# A helical minibinder against a mannitol-specific enzyme IIA

## The starting interface

The starting design is a 71-residue minibinder that lays two helices across the mannitol-specific phosphotransferase enzyme IIA component from an unclassified member of the Bacillota.

Target sequence: MKFSFKSKKALPILMKENIIIEKQTMSVKEAIDKVGAMMIKSGYVKKGYIDGMHRRDEDLSVFLGNLLAIPHGVHDVKDEIIASGMVVLIVPDGIDWHGNVAKVIIGLAGKDGEHMSILANLATIFEELETAQKLVDSRDIDFIYQTMTQ

Starting binder: SAEEEELKREGEEIAAQSRTPFRRFKRRLLEYDASENKDEKTLMQIHKDWVDDGEELNGKQQKLEKKIAAL

A model of the two together, with the target as the first chain:
Amino acid sequence: MKFSFKSKKALPILMKENIIIEKQTMSVKEAIDKVGAMMIKSGYVKKGYIDGMHRRDEDLSVFLGNLLAIPHGVHDVKDEIIASGMVVLIVPDGIDWHGNVAKVIIGLAGKDGEHMSILANLATIFEELETAQKLVDSRDIDFIYQTMTQ
Amino acid sequence: SAEEEELKREGEEIAAQSRTPFRRFKRRLLEYDASENKDEKTLMQIHKDWVDDGEELNGKQQKLEKKIAAL
């Protein structure tokens, strides 16, 4: 087993440059495309992952409550995942996510089941609506990064 | 007014309930991680239950917003 080889290919789960605040609202399609493009640029996924993210949201909404949506790919695009990671898109004016207001859009990829621990941590962070709202209202990249990586 | 106070209490109740989907998801995920039989269908059901819980709460919030708008 080449444990050191895997550690050399591991990217940080979240990089500060992947926290973007967009003052203008957008459609669900635009939000998924944007976080998908950020994930491709960062080396987390290949281009085919974006179609899988759209298909997931169409099959089972990725809006999870407390202003949070977590776009991620369907199982059949798992081979498009290069490394586990997430990107964060903040839209303070909100996105109409199939009749729900989303303001925190997190693109997520989890290689070899690693997405489960990431989801558990996100569920802890976003359990309180007040926490989600404070994160959005801060308009502060450093605060958002610290909250997301604690 | 009494009507305004009742709508405020309803809003506070919905906000308190918004924790439940996240707590349920975390609990079921921990149970899954500890289980001997891990399969994709179980993970999808855990995810679906989280989405369904959120949609139920959003429905309550939409009804409340309609009542407030009618004042």
């Amino acid at each position: 087993m080449k444990f050191s080889f895997k550690s050399k290919k591991a990217l940080p789960i979240l990089m500060k440059e992947n926290i973007i605040i967009e003052k203008q609202t957008m459609s669900v399609k635009e939000a998924i495309d944007k976080v998908g493009a950020m994930m491709i640029k960062s080396g987390y996924v290949k281009k085919g992952y974006i179609d899988g993210m759209h298909r997931r949201d169409e099959d089972l909404s990725v809006f999870l409550g407390n202003l949070l949506a977590i776009p991620h790919g369907v199982h059949d695009v798992k081979d498009e995942i290069i490394a586990s990671g997430m990107v964060v898109l903040i839209v303070p004016d909100g996105i109409d996510w199939h009749g729900n207001v989303a303001k925190v859009i997190i693109g997520l990829a989890g290689k070899d089941g690693e997405h489960m621990s990431i989801l558990a941590n996100l569920a802890t962070i976003f359990e309180e609506l007040e926490t989600a709202q404070k994160l959005v209202d801060s308009r502060d990249i450093d605060f958002i990064y610290q909250t997301m990586t604690q | 007014s009494a009507e305004e106070e009742e709508l405020k209490r309803e809003g506070e109740e919905i906000a308190a309930q918004s924790r439940t989907p996240f707590r349920r998801f975390k609990r079921r995920l921990l149970e899954y991680d500890a289980s001997e039989n891990k399969d994709e269908k179980t993970l999808m059901q855990i995810h679906k239950d989280w989405v369904d819980d959120g949609e139920e709460l959003n429905g309550k919030q939409q009804k409340l917003e309609k009542k407030i708008a009618a004042l």

On helix 1, Phe22 sits among the target's Gly65, Asn66, Ala123, Phe126 and Glu127, while Arg19, Arg23 and Lys26 form salt bridges with the target's acidic pair, Glu127 and Glu128. On helix 2, Trp50 hydrogen-bonds to the backbone of target Leu64, and Asn58 and Gln62 reach the target loop around Gly99 and Asn100.

All structures and binding effects here are model predictions, and experiments might show otherwise. Each variant mutates the running best binder and is compared with it.

## Helix 1 and the surface around target Ala123

F22Y/F25Y/H47N is a far poorer predicted binder than the starting design. Binder Phe22 and Phe25 both contact target Ala123, while His47 only grazes the target. Burying new hydroxyl groups may be costly, but the variant cannot be placed reliably, and no single mutation can be blamed.

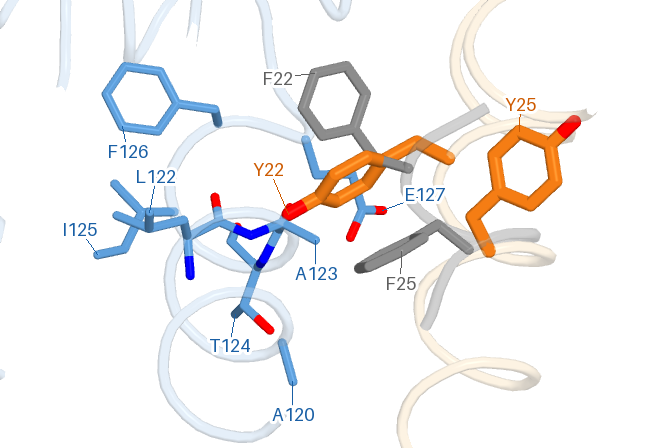
F22Y and F25Y laid onto the earlier pose near target Ala123, Phe126 and Glu127, with old side chains gray, new ones orange and target residues blue. Throughout, dashed lines are the polar contacts of just the one model drawn; the text follows the consensus of the predictions, so the two can differ.

For F22I alone, the predicted effect is strongly negative. No dependable binding arrangement remains. Isoleucine is hydrophobic, but its short, branched side chain probably cannot cover the surface that the flat ring spans.

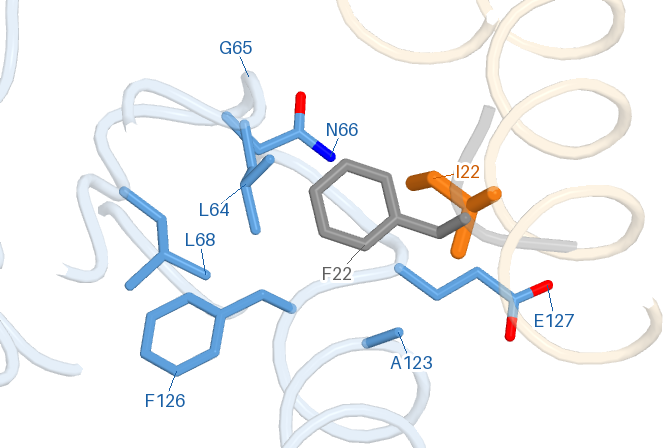
F22I among target Gly65, Asn66, Ala123 and Phe126.

R23M/F25E/L43M underperforms in silico, and its placement is uncertain. It removes the charge that pairs with target Glu127, puts an acid where a ring meets target Leu119 and Ala123, and alters a contact with target Met116. Either of the first two changes could plausibly explain the loss.

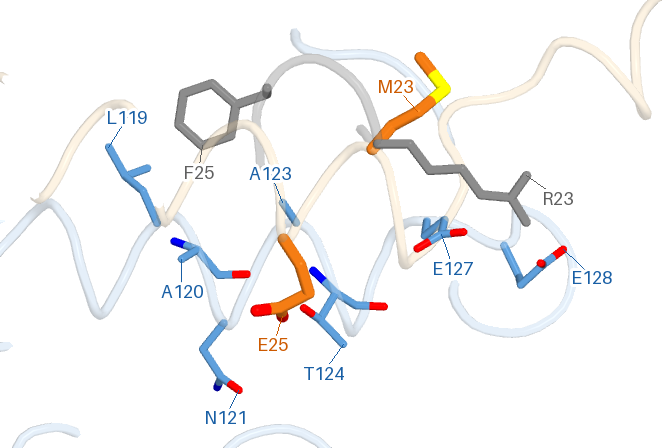
F25E and R23M laid onto the earlier pose beside target Leu119, Ala123 and Glu127.

R19K leaves predicted binding about the same and is not kept. Lysine preserves the salt bridge to target Glu128, suggesting that either positive side chain serves, although binder Phe25 and Trp50 lose contact with target Ala123.

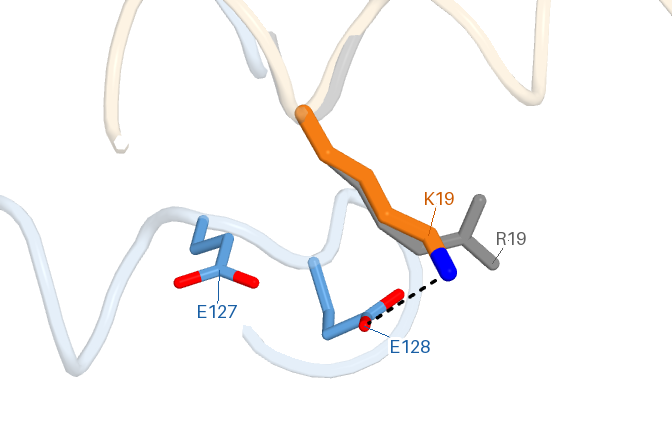
R19K beside target Glu127 and Glu128.

F22M is expected to reduce affinity sharply. Even flexible methionine yields no trustworthy pose in place of the ring. Together with the isoleucine result, this suggests that the site needs phenylalanine's shape as well as its hydrophobicity.

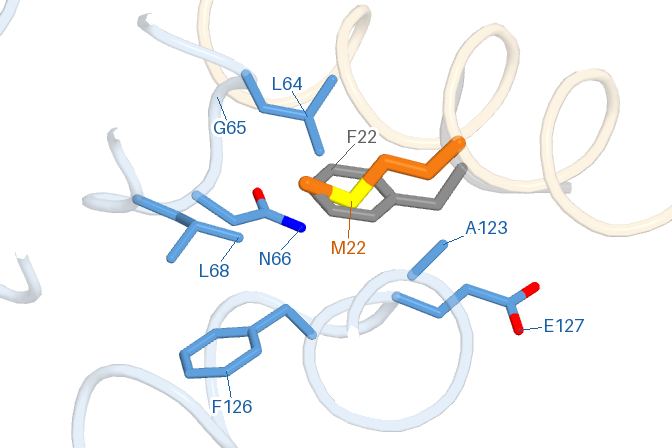
F22M among target Gly65, Asn66, Ala123 and Phe126.

## Helix 2 and the target's Asn100 loop

E55T outperforms the starting design in silico and becomes the running best. Glutamate only brushes target Ser61, and threonine lies just as lightly against target Phe63 and Asn100, so the benefit may be indirect. Nearby, binder Asn58 gains contact with target Phe63 and a hydrogen bond to the Val101 backbone, while losing its bond to Asn100.

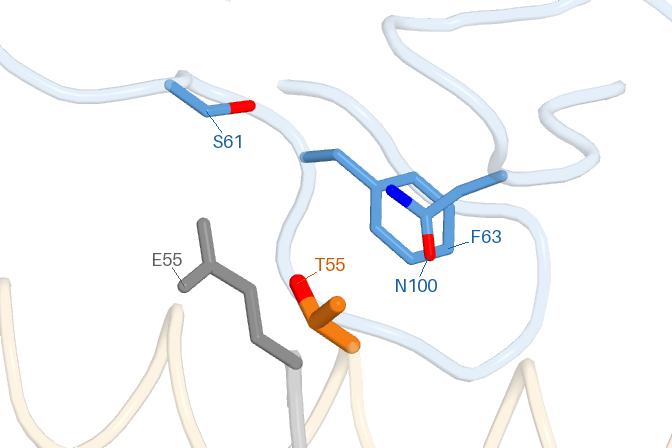
E55T near target Ser61, Phe63 and Asn100.

N58D is expected to enhance affinity greatly and is carried forward. Aspartate keeps the bond to the target's Val101 backbone and adds one to Asn100, which also bonds to the backbone of binder Thr55. A carboxylate accepts hydrogen bonds through both oxygens, which likely suits the NH groups of this loop.

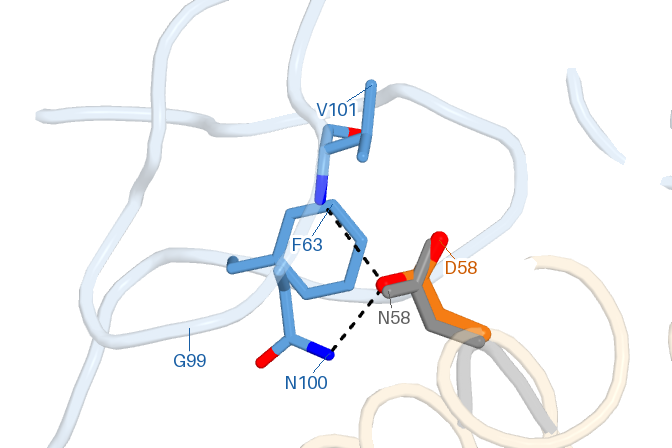
N58D with target Phe63, Gly99, Asn100 and Val101.

## The margins of the interface

The predicted effect of P21A/M44E is positive, and both mutations are kept. Neither position holds a steady target contact before or after. Replacing proline may regularize helix 1, whose contacts shift: Leu29, Leu30 and Tyr32 gain target Leu119, Ala120 and Met116, respectively, while Phe25 loses Met116 and Leu119. The share of each mutation is unknown.

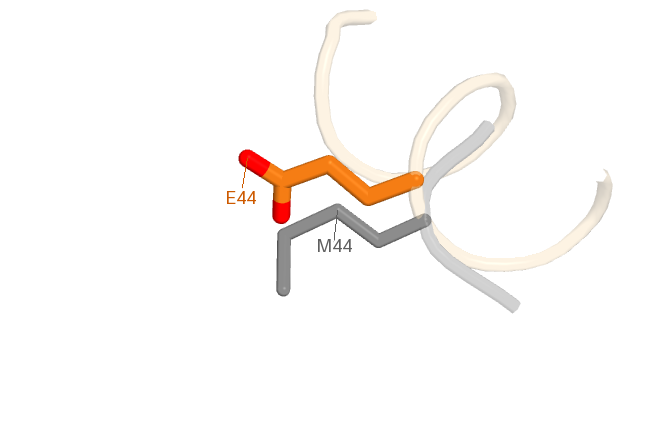
M44E, with no target residue close enough to be drawn.

On this new background, R19K makes no appreciable predicted difference, so arginine stays. Lysine again pairs with target Glu128, and an added contact with Glu127 brings no evident benefit.

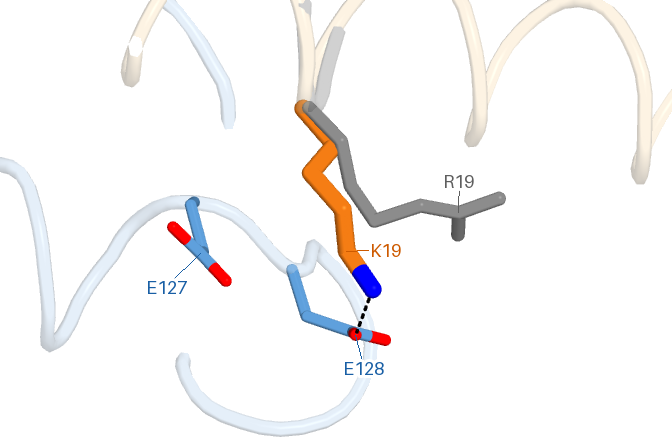
R19K next to target Glu127 and Glu128.

Q17K is neutral in silico and is set aside. Neither side chain engages the target steadily, which fits the lack of change.

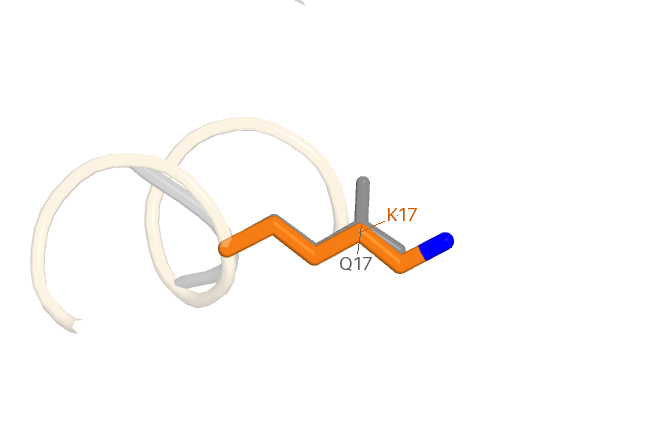
Q17K, with no target residue near enough to show.

## Contacts around target Phe63, Leu64 and Met116

E3K/Y32W/W50A is a better predicted binder and becomes the running best. Binder position 3 has no steady target contact, and tryptophan at 32 rests on target Met116 as tyrosine does. Ala50 gives up the hydrogen bond and most of the contact with target Leu64, which binder Phe25 now reaches. Removing bulk may let the helices settle differently, but the contacts do not clearly explain the gain or assign it to one mutation.

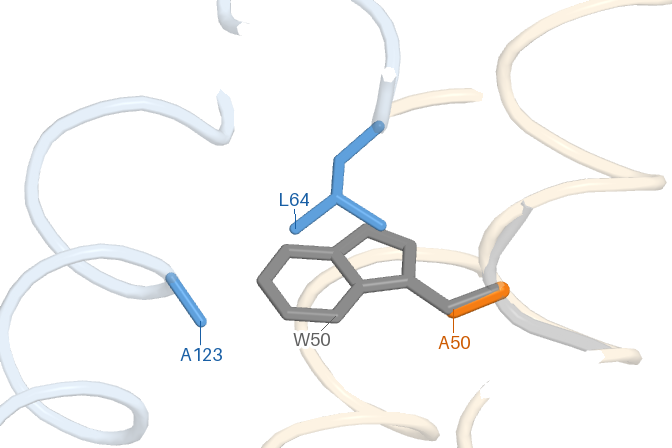
W50A beside target Leu64 and Ala123.

L29N/D33K/D58N has a negative predicted effect. Binder position 29 turns polar and trades target Leu119 for Met116, while Lys33 adds a hydrogen bond to target Ser117. Asn58 lacks the bond to the target's Val101 backbone, and binder Thr55 loses hold of target Asn100. A weaker grip on the loop agrees with the N58D result, though the other mutations may contribute.

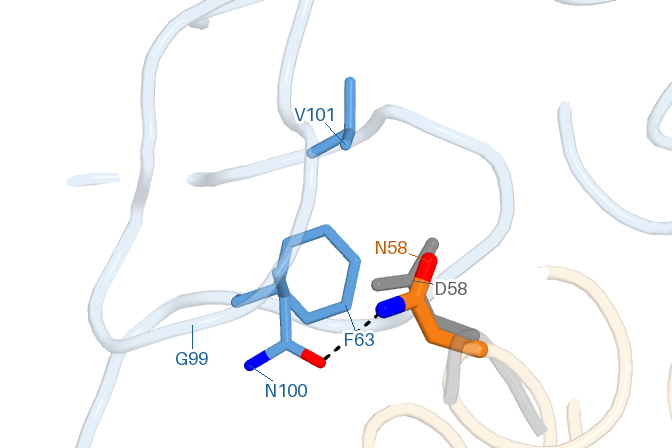
D58N with target Phe63, Asn100 and Val101.

With F25M, predicted affinity is essentially unchanged, and phenylalanine is retained. Methionine keeps the contact with target Leu64 and adds Ala123. Binder position 25 thus appears less dependent on a ring than position 22.

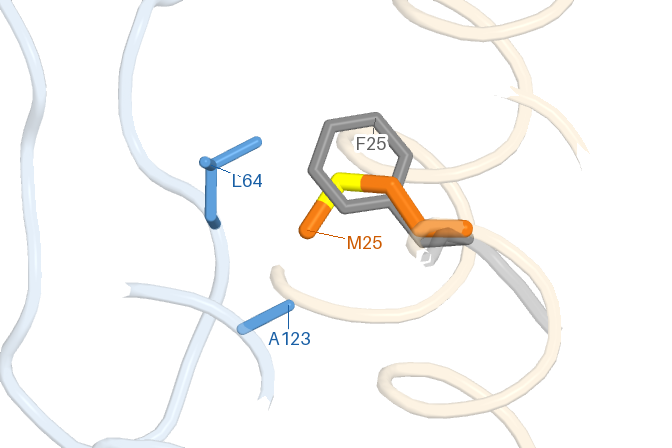
F25M beside target Leu64 and Ala123.

## Helix 2 between the target's Phe63 and Asn100 loops

R23K/D58M underperforms the running best in silico. Lysine maintains the salt bridge to target Glu127, whereas methionine keeps only the contact with target Phe63. The hydrogen bonds from binder positions 55 and 58 to the Asn100 loop disappear, making D58M the likelier cause.

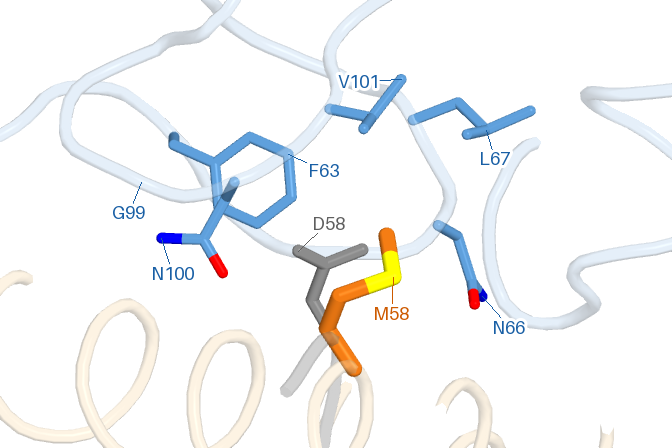
D58M near target Phe63, Asn100 and Val101.

G54N/D58E is a much poorer predicted binder. Where glycine scarcely meets the target, Asn54 contacts target Leu64 and Gly65 and bonds to the Leu64 backbone. Glu58 keeps aspartate's charge but loses its hydrogen bonds, and binder Thr55 parts from target Asn100. Glutamate may be too long, or the added bulk at 54 may displace the helix.

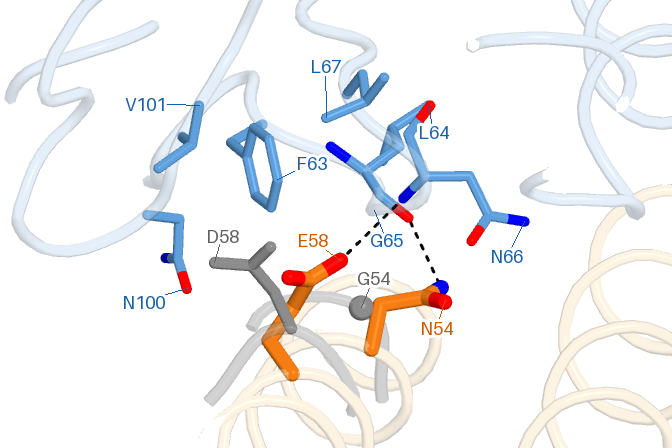
D58E and G54N with target Phe63, Leu64, Gly65, Asn100 and Val101.

W32Y/T55E performs about as well as the running best in silico and is not adopted. Tyrosine still meets target Met116, and Glu55 keeps the bond to target Asn100, which comes from the binder's backbone. Unless the two reversions offset each other, neither Trp32 nor Thr55 seems essential in this background.

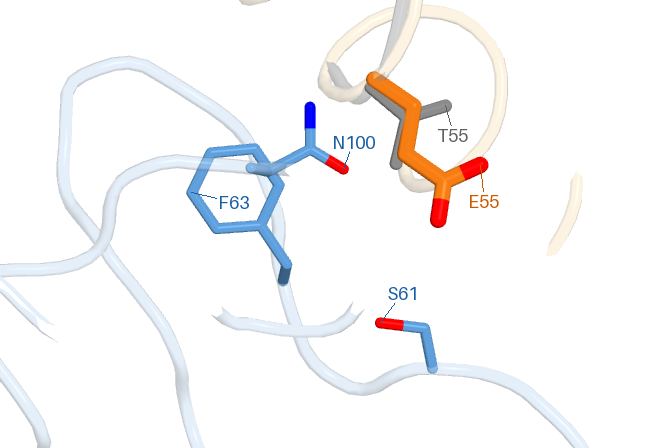
T55E near target Ser61, Phe63 and Asn100.

## The interface as a whole

The best design overall carries E3K/P21A/Y32W/M44E/W50A/E55T/N58D. It is a far better predicted binder than the starting design, and its interface is modelled with confidence.

Final binder: SAKEEELKREGEEIAAQSRTAFRRFKRRLLEWDASENKDEKTLEQIHKDAVDDGTELDGKQQKLEKKIAAL

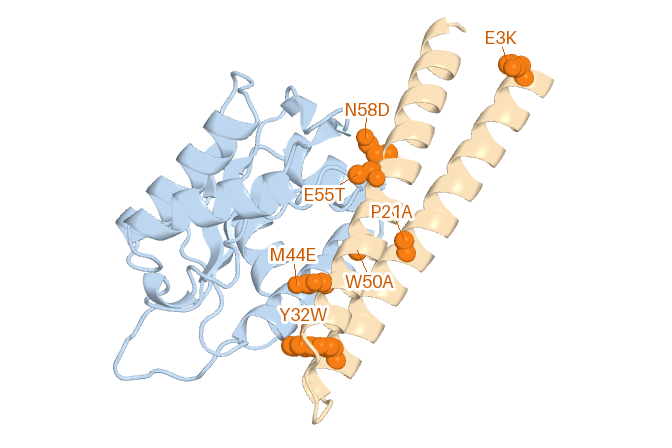
The final complex, with the target pale blue, the binder pale orange and side chains that differ from the start as orange spheres.

The predictions favor two anchors on the binder: phenylalanine at 22, against the target surface around Gly65, Ala123 and Phe126, and aspartate at 58, hydrogen-bonded to target Asn100 and the Val101 backbone. Around them, the favored design keeps positive charges at 19 and 23 facing target Glu128 and Glu127, with lysine serving as well as arginine at 19. It has a hydrophobic side chain at 25 against target Leu64, where phenylalanine or methionine will do, and an aromatic one at 32 on target Met116. Alanine at 21 and at 50 is favored too, though each is tested only alongside other mutations.

The predictions argue most clearly against replacing binder Phe22, even with another hydrophobic residue, and against exchanging Asp58 for asparagine. On the less certain evidence of combined mutations, they also disfavor longer side chains at 58, polar ones at 25 or 29, and added bulk at 54.